Q: The target is protein SDA1, with this sequence: MTERNNNKLPSNLPQLQNLIKRDPDSYKDEFLQQYRHFLSNMEIFALKPSSYSQTLAELVMFVAQVAHCYPDELANFPQQLREQLHRNATVLDPALRMTFCKALIALRNKGLLPPITVLELFFELFRCQDKLLRKTLYNYIVQDIKMVNAKHKNSKVNTTLQNFMYTMLRDSNAIAAKMSLVSHLWSYHASHLFVSNHLY

The starting nanobody, numbered sequentially like the target, is: QVQLVESGGGLVQAGGSLRLSCVVSGSISSDYFMGWYRQAPGKQRELVAAIGSVGFTYYVDSVKGRFTISKDNAKKTVYLQMNSLKPEDTADYFCNLLSLGWGMYAVWGQGTQVTVSS

Here is the predicted structure of the unmutated complex.
């Protein structure tokens, strides 16, 4: 679809990522150049969301990996990803959709998103016919709930959250089970995890 | 403090309809799930339907096609439209708010009784 010449391919993004993590102030101009490329590629993507762009995928993960270094400049980045996933969930190229989800997970793992704030979006994404996506999101949700339960000592919130999430994950996996036998194992495993963490 | 007040329960014949309302008082976050739960005598409370802050909806299989959850953000109200009611829908119905974000909390209403006669 879109042909990009070699001069525009960000061939040094992994190197720049490492340099930024060591010295964000010294490499801010280089970051801003790549961030403008990201914004331009997002505009192109918006014209045809079904088309995969390796350049956009690499820029998205680059921005996610350095987001803790430039919080002011990247304040809107999580919302940009959430909006595209919400609006275009089923029409998005599956590889790019996975990349956007992995970027949101990375932001959560860096503490740049509150716990479980993307949960509504991820439940919508379970409805996509994409087994790898559902597995990735399921594993994330289970892990995030475990972390919230371990840290949050309000039993009323914990009980309500666990019961709600167990119901939602069980029913989402029942839909997946009609499409794949492997999903039965995930439903069983999640049930055992939530019972153990629900705590006696 | 946030409070939930349910209304709209009552006695209805099988095949009839009811509309439950849940009014939220107080400030709520931009990220939440609200849901309707029900508890029949001798049974555990179960989720019936849920709605998220941006419009995600969920229904348990036994009510799909018969019940509709909706919200009115201006009135801070969540509705459960219950059509084609069956005697097995008889229960106390409870509204729940699960507020998400950096500070999480859960709130329950007092419940409203729905009785469906055969």
């Amino acid at each position: 679809m879109t042909e990009r010449n070699n001069n525009k391919l960000p061939s040094n993004l992994p190197q720049l990522q490492n340099l930024i993590k060591r010295d964000p102030d010294s490499y801010k101009d280089e970051f801003l150049q790549q961030y403008r490329h990201f914004l331009s590629n997002m505009e192109i993507f918006a014209l045809k969301p079904s088309s995969y762009s390796q350049t956009l995928a690499e820029l998205v993960m680059f921005v996610a990996q350095v987001a803790h270094c430039y919080p002011d400049e990247l304040a809107n980045f999580p919302q940009q990803l959430r909006e595209q996933l919400h609006r275009n969930a089923t029409v998005l190229d599956p590889a790019l959709r996975m990349t956007f989800c992995k970027a949101l997970i990375a932001l959560r793992n860096k503490g740049l998103l509150p716990p479980i704030t993307v949960l509504e979006l991820f439940f919508e994404l379970f409805r996509c016919q994409d087994k790898l996506l559902r597995k990735t999101l399921y594993n994330y949700i289970v892990q995030d709930i475990k972390m919230v339960n371990a840290k949050h000592k309000n039993s009323k919130v914990n009980t309500t959250l666990q019961n709600f999430m167990y119901t939602m994950l069980r029913d989402s996996n029942a839909i997946a089970a009609k499409m794949s036998l492997v999903s039965h194992l995930w439903s069983y495993h999640a049930s055992h995890l939530f019972v153990s963490n629900h705590l006696y | 403090q946030v409070q939930l007040v349910e209304s709209g329960g009552g006695l209805v014949q099988a095949g009839g309809s009811l509309r439950l309302s849940c009014v939220v008082s107080g400030s709520i976050s931009s990220d939440y799930f609200m849901g309707w739960y029900r508890q029949a005598p001798g049974k555990q409370r179960e989720l019936v339907a849920a709605i998220g802050s941006v419009g995600f909806t969920y229904y348990v299989d036994s009510v799909k096609g018969r019940f509709t959850i909706s919200k009115d953000n201006a009135k801070k109200t969540v509705y459960l439209q219950m059509n084609s009611l069956k005697p097995e829908d008889t229960a106390d119905y409870f509204c729940n708010l699960l507020s998400l974000g950096w500070g999480m909390y859960a709130v329950w209403g007092q419940g409203t009784q729905v009785t469906v006669s055969s």

A: All structures and effects on binding described here are computed, with a score for the interface standing in for experiment.

Q: The nanobody's CDR3 residue Tyr105 only grazes target Val157. What does p.Tyr105Pro do?

A: The mutant is far inferior by the score, and no reliable pose emerges. Proline may distort the loop, whose neighbouring residues contact the target.

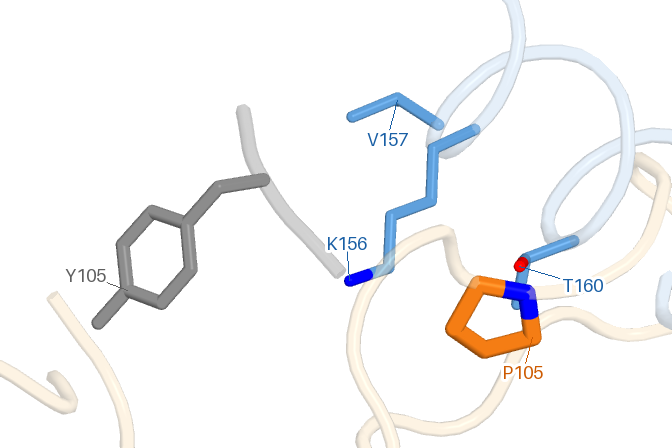
Replacement p.Tyr105Pro, laid onto the earlier pose near Lys156, Val157 and Thr160, with the old side chain gray, the new orange and target residues blue. The close-ups each come from a single predicted structure, whose polar contacts are dashed; the description keeps to bonds found in a majority of the models.

Q: Next door, Met104 lies against target Val148, His152 and Val157. What about p.Met104Ile?

A: A stronger binder is expected, so this becomes the template. Isoleucine keeps Val148 and His152 but loses Val157. Its stiffer, branched side chain may suit this largely nonpolar patch.

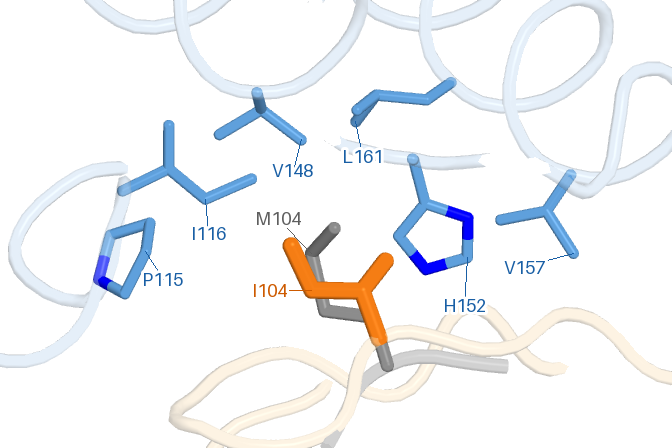
Replacement p.Met104Ile near target Val148, His152 and Val157.

Q: In CDR2, Gly55 makes a backbone hydrogen bond to target Glu120, while Tyr58 contacts Thr167 and Met168 and hydrogen-bonds to Asp171. How do p.Gly55Phe and p.Tyr58Asn fare together?

A: The pair is superior by the score, and both join the template. Phe55 keeps the backbone bond and covers target His86, Glu120 and Glu124. Asn58 bonds to Thr167's backbone, and framework Tyr37 gains a bond to target Asn163. Either replacement could be responsible.

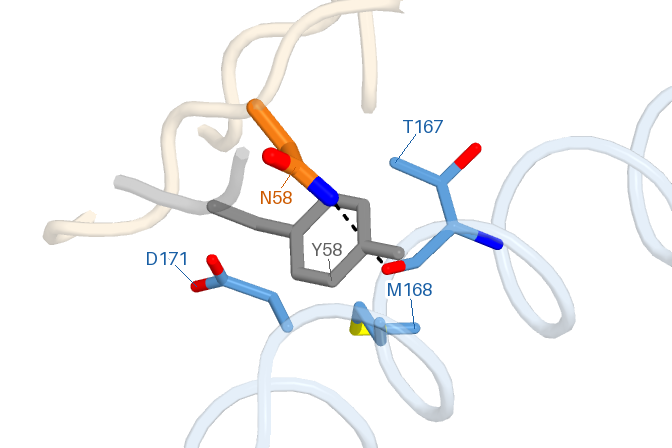
Replacement p.Tyr58Asn near target Thr167, Met168 and Asp171.

Q: Ser53 in CDR2 also bonds to target Glu120 through its backbone. And p.Ser53Val?

A: This is expected to be a weaker binder. Valine keeps the bond and reaches target Ile116, but the nanobody's Asp31 loses its salt bridge to target Arg82. Extra bulk probably displaces neighbouring contacts.

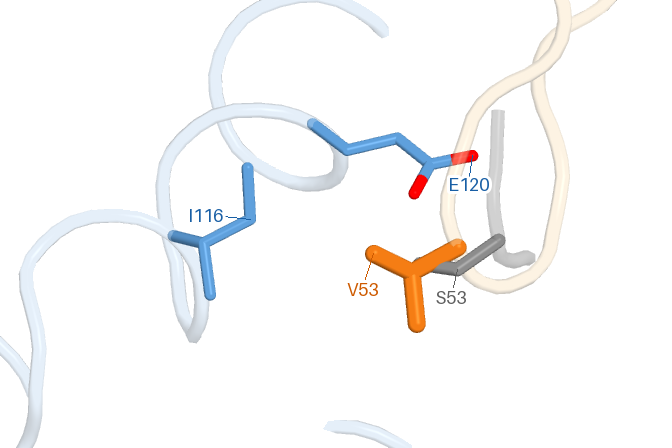
Replacement p.Ser53Val near target Ile116 and Glu120.

Q: Phe56 in CDR2 bonds to target Glu120 through its backbone and contacts Thr167, Met168 and Asp171. Gly101 in CDR3 skims Pro114, Pro115 and Thr117. What of p.Phe56Met with p.Gly101Lys?

A: By the score, the combination is greatly inferior. Met56 trades Thr167 and Asp171 for target Phe123, Lys101 hardly meets Pro115, and the Arg82 salt bridge disappears. Losing the ring or crowding the loop could each matter.

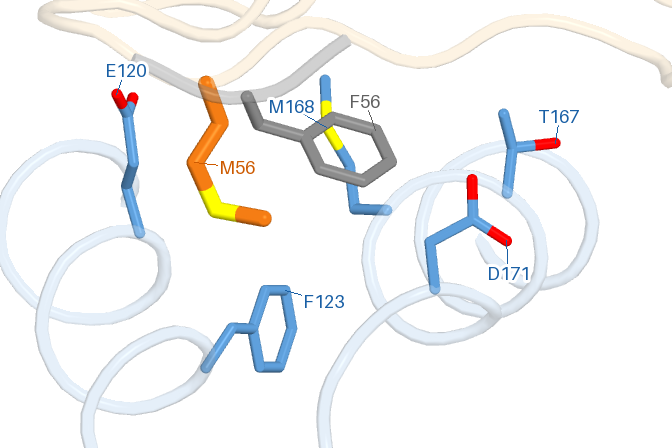
Replacement p.Phe56Met near target Glu120, Phe123, Thr167 and Met168.

Q: What if that lightly contacting glycine changes alone, through p.Gly101Ser?

A: The expectation is a weaker binder. Serine rests on target Pro115, but the nanobody's Ile104 loses a contact with target Ile116. The loop may need glycine's flexibility or small size.

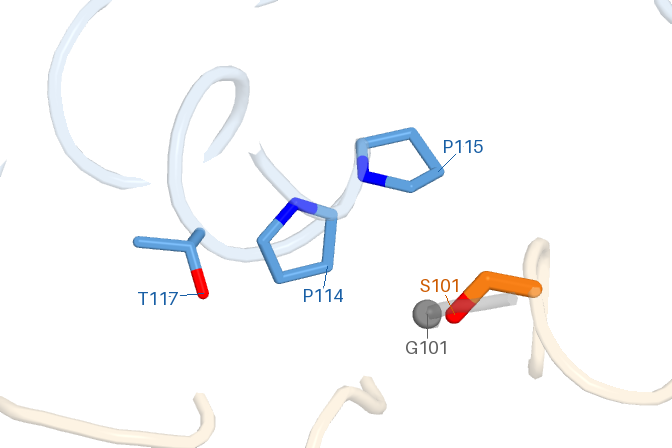
Replacement p.Gly101Ser near target Pro114, Pro115 and Thr117.

Q: Asp31 in CDR1 pairs with target Arg82 and touches Thr117. How does p.Asp31Gln compare?

A: It is inferior by the score. Neutral glutamine cannot form the salt bridge and settles against target Ile116 as the pose shifts. The charge pair probably helps position the nanobody.

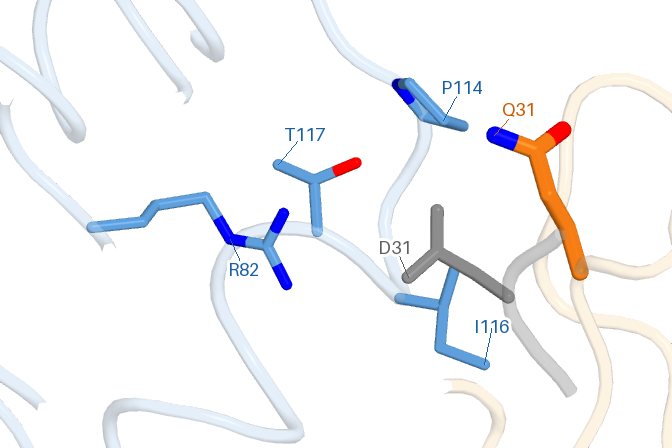
Replacement p.Asp31Gln near target Arg82, Ile116 and Thr117.

Q: Ala50 in CDR2 sits against target Phe164. What follows from p.Ala50Pro?

A: A much weaker binder is expected. Proline additionally touches target Thr167 and Met168, yet the bonds to Arg82 and Asn163 vanish. Its ring may strain the strand leading into the loop.

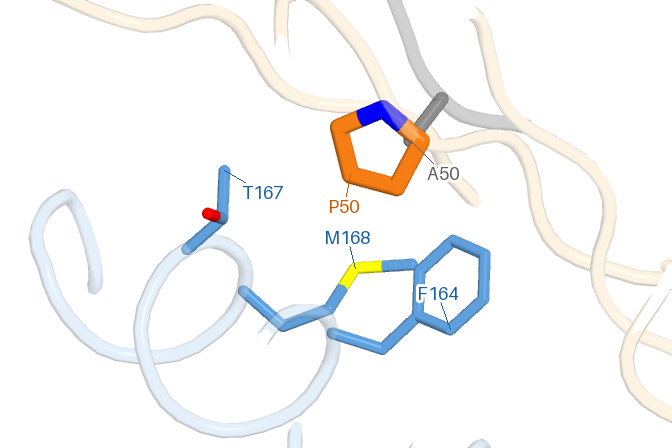
Replacement p.Ala50Pro near target Phe164, Thr167 and Met168.

Q: Leu98 in CDR3 nestles against target Thr160, Leu161 and Phe164. And p.Leu98Phe?

A: The score marks this mutant as far inferior, and its placement is uncertain. Although both residues are hydrophobic, the rigid ring is probably too large for the space.

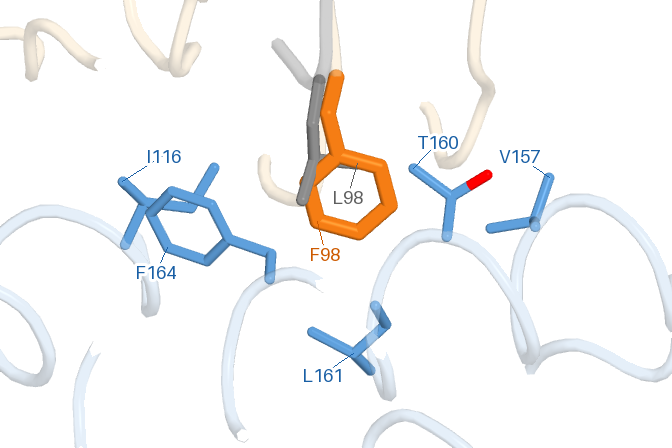
Replacement p.Leu98Phe near target Thr160, Leu161 and Phe164.

Q: Tyr105 still just brushes target Val157. What happens with p.Tyr105Arg?

A: This is expected to be a stronger binder and becomes the template. Arginine has no consistent target contact. Elsewhere, the nanobody's Leu100 gains target Thr117, while Phe55 loses His86. The contacts do not explain the improvement.

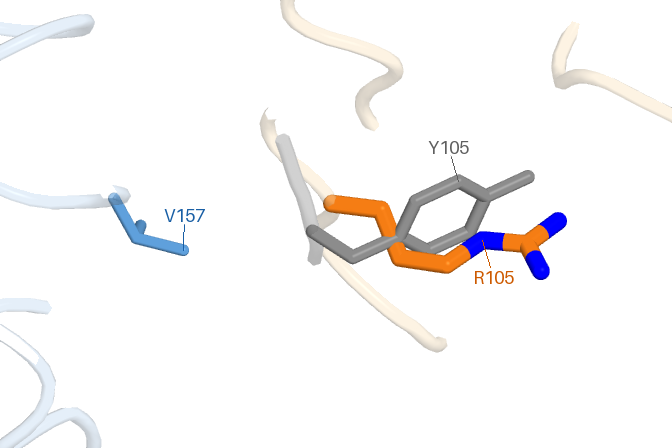
Replacement p.Tyr105Arg near target Val157.

Q: Phe56 lies on target Glu120, Thr167 and Met168. Ala106 in CDR3 contacts Lys156, Val157 and Thr160, with a backbone bond to Lys156. What about p.Phe56Asn plus p.Ala106Asp?

A: Together they are far inferior by the score, with no dependable pose. Both put polar groups where nonpolar side chains fit against the target, but this mutant cannot separate their effects.

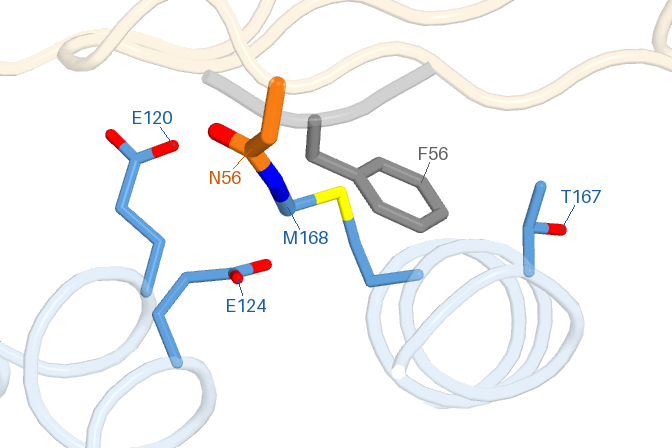
Replacement p.Phe56Asn near target Glu120, Thr167 and Met168.

Q: Phe33 in CDR1 contacts target Glu120, Phe164 and Met168, and Ser53 has its backbone bond to Glu120. How do p.Phe33Ser and p.Ser53Arg do?

A: Expect a much weaker binder, for which no convincing pose is found. Removing the ring may leave a cavity, and arginine may crowd position 53 despite the nearby acid. Neither can be singled out.

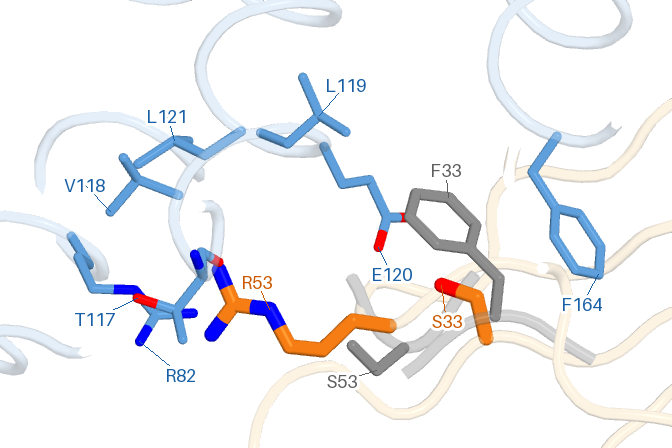
Replacements p.Phe33Ser and p.Ser53Arg, laid onto the earlier pose near target Arg82, Glu120 and Phe164.

Q: Phe55 lies across target Glu120 and Glu124, keeping its backbone bond to Glu120. What does p.Phe55Arg bring?

A: It is greatly inferior by the score. Arginine bonds to target His86's backbone and forms no salt bridge with either glutamate, while the nanobody loses its bond to Asn163. A flat ring seems to suit this surface better than a positive charge.

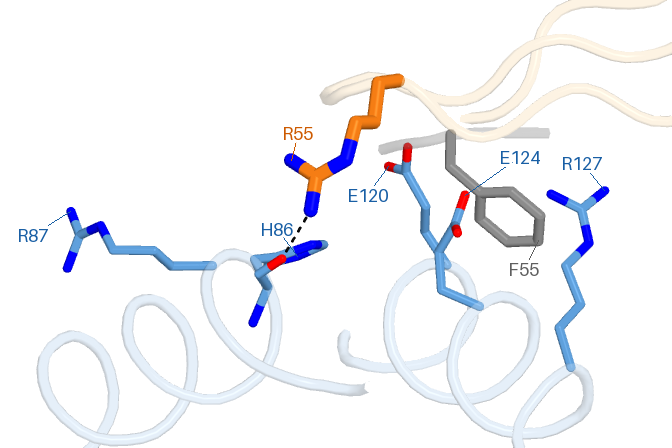
Replacement p.Phe55Arg near target His86, Glu120 and Glu124.

Q: Where Phe56 meets target Glu120, Thr167 and Met168, p.Phe56Tyr adds a hydroxyl. With what result?

A: The mutant is expected to be a weaker binder. Tyrosine keeps those contacts and bonds to the backbones of Thr167 and Met168, but framework Tyr37 loses target Asn163. The new bonds may not repay the cost of burying a hydroxyl.

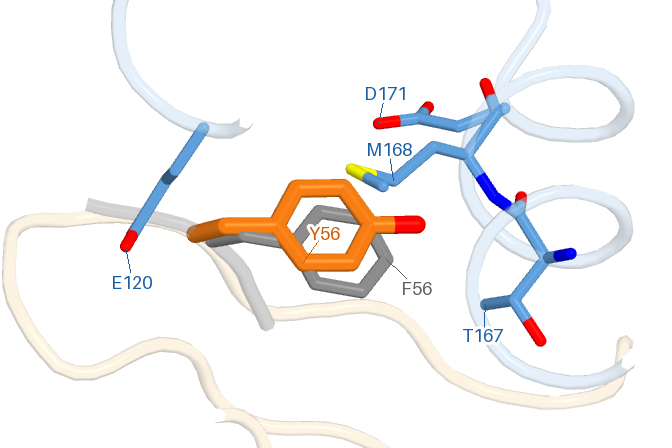
Replacement p.Phe56Tyr near target Glu120, Thr167 and Met168.

Q: And p.Phe56Asn alone, at that same contact with target Glu120, Thr167 and Met168?

A: By the score it is far inferior, with no reliable pose. This replacement is therefore damaging even without p.Ala106Asp, probably because a small amide cannot fill the ring's space.

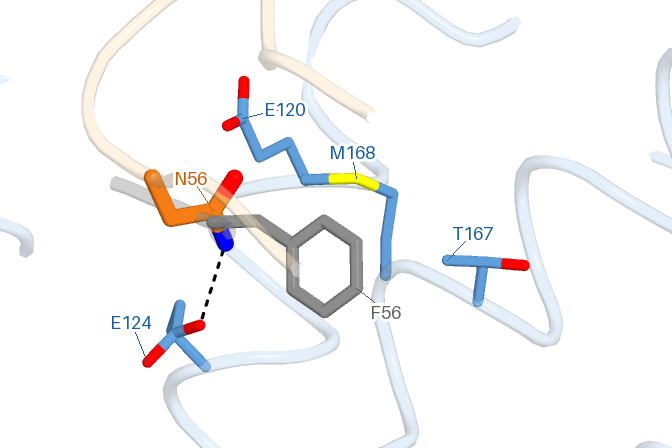
Replacement p.Phe56Asn near target Glu120, Glu124, Thr167 and Met168.

Q: Back at Phe55, over target Glu120 and Glu124, what does p.Phe55Ser do?

A: A far weaker binder is expected. Serine retains only the backbone bond to Glu120, and a new salt bridge from the nanobody's Asp61 to target Arg170 does not compensate. The ring's coverage appears to matter.

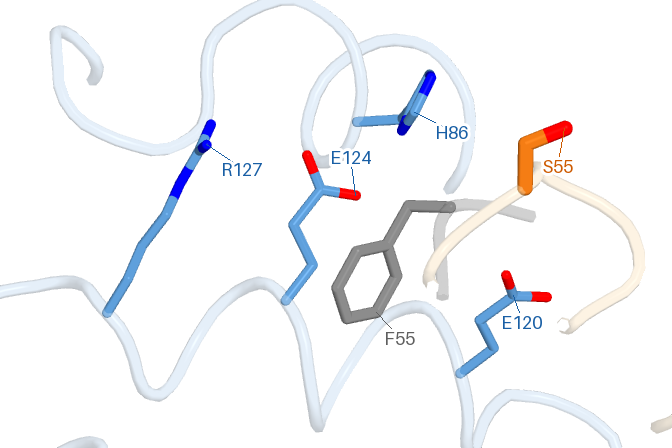
Replacement p.Phe55Ser near target His86, Glu120 and Glu124.

Q: Asn58 touches target Thr167 and hydrogen-bonds to its backbone. How about p.Asn58Phe?

A: This mutant is markedly inferior by the score. Phenylalanine contacts Thr167 and Met168 but cannot make that bond, the pose shifts, and the Arg82 salt bridge goes. Like the original tyrosine, asparagine offers a polar group, which this site seems to favor.

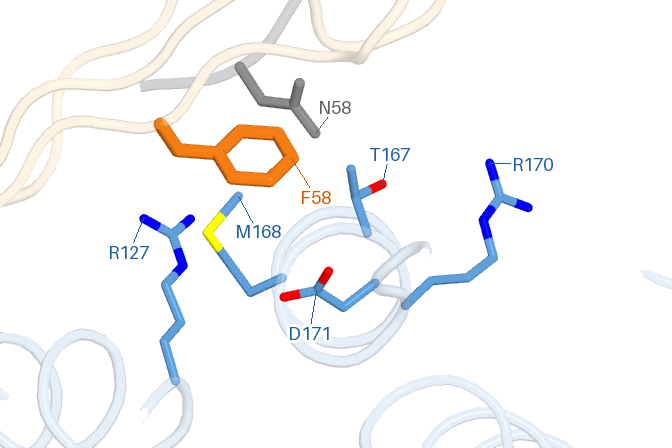
Replacement p.Asn58Phe near target Thr167, Met168 and Asp171.

Q: Which design comes out best overall?

A: The template carrying p.Gly55Phe, p.Tyr58Asn, p.Met104Ile and p.Tyr105Arg. It is expected to be a much stronger binder than the start, and its interface is predicted with confidence. Its sequence is: QVQLVESGGGLVQAGGSLRLSCVVSGSISSDYFMGWYRQAPGKQRELVAAIGSVFFTNYVDSVKGRFTISKDNAKKTVYLQMNSLKPEDTADYFCNLLSLGWGIRAVWGQGTQVTVSS

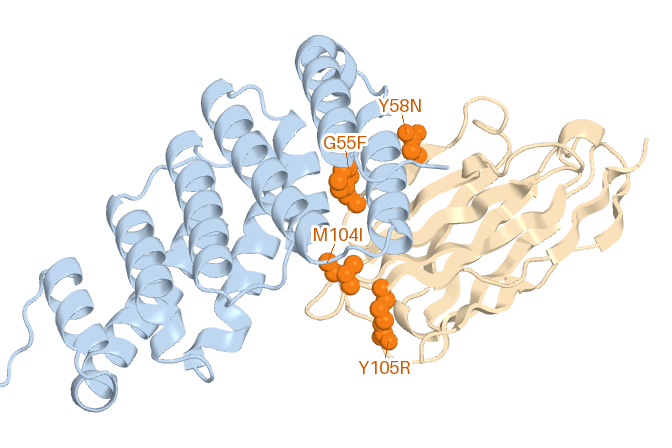
The final complex, with the target pale blue, the nanobody pale orange and side chains that differ from the start as orange spheres.

Q: What does this target want from a binder?

A: The predictions favor a closely fitted nonpolar core held by a few polar contacts. The nanobody's Phe33, Ala50 and Leu98 gather around target Phe164, while its residues 53 to 56 hold target Glu120 through backbone hydrogen bonds. Phenylalanine is preferred at 55, over target Glu120 and Glu124, and at 56, against Thr167 and Met168.

Around that core, the nanobody does best with an acid at 31 for target Arg82, a small serine at 53, and a hydrogen-bonding side chain at 58 for target Thr167. In CDR3, the predictions favor glycine at 101, isoleucine at 104 against target Val148 and His152, and arginine at 105, for reasons the contacts leave open. Leu100, Trp102 and Ala106 also meet the target, though none is varied alone.

They disfavor proline at 50 or 105, added bulk at 53, 98 or 101, and polar substitutes for the rings at 55 and 56. A new contact often fails to help when it comes at the cost of the bonds to target Arg82 or Asn163.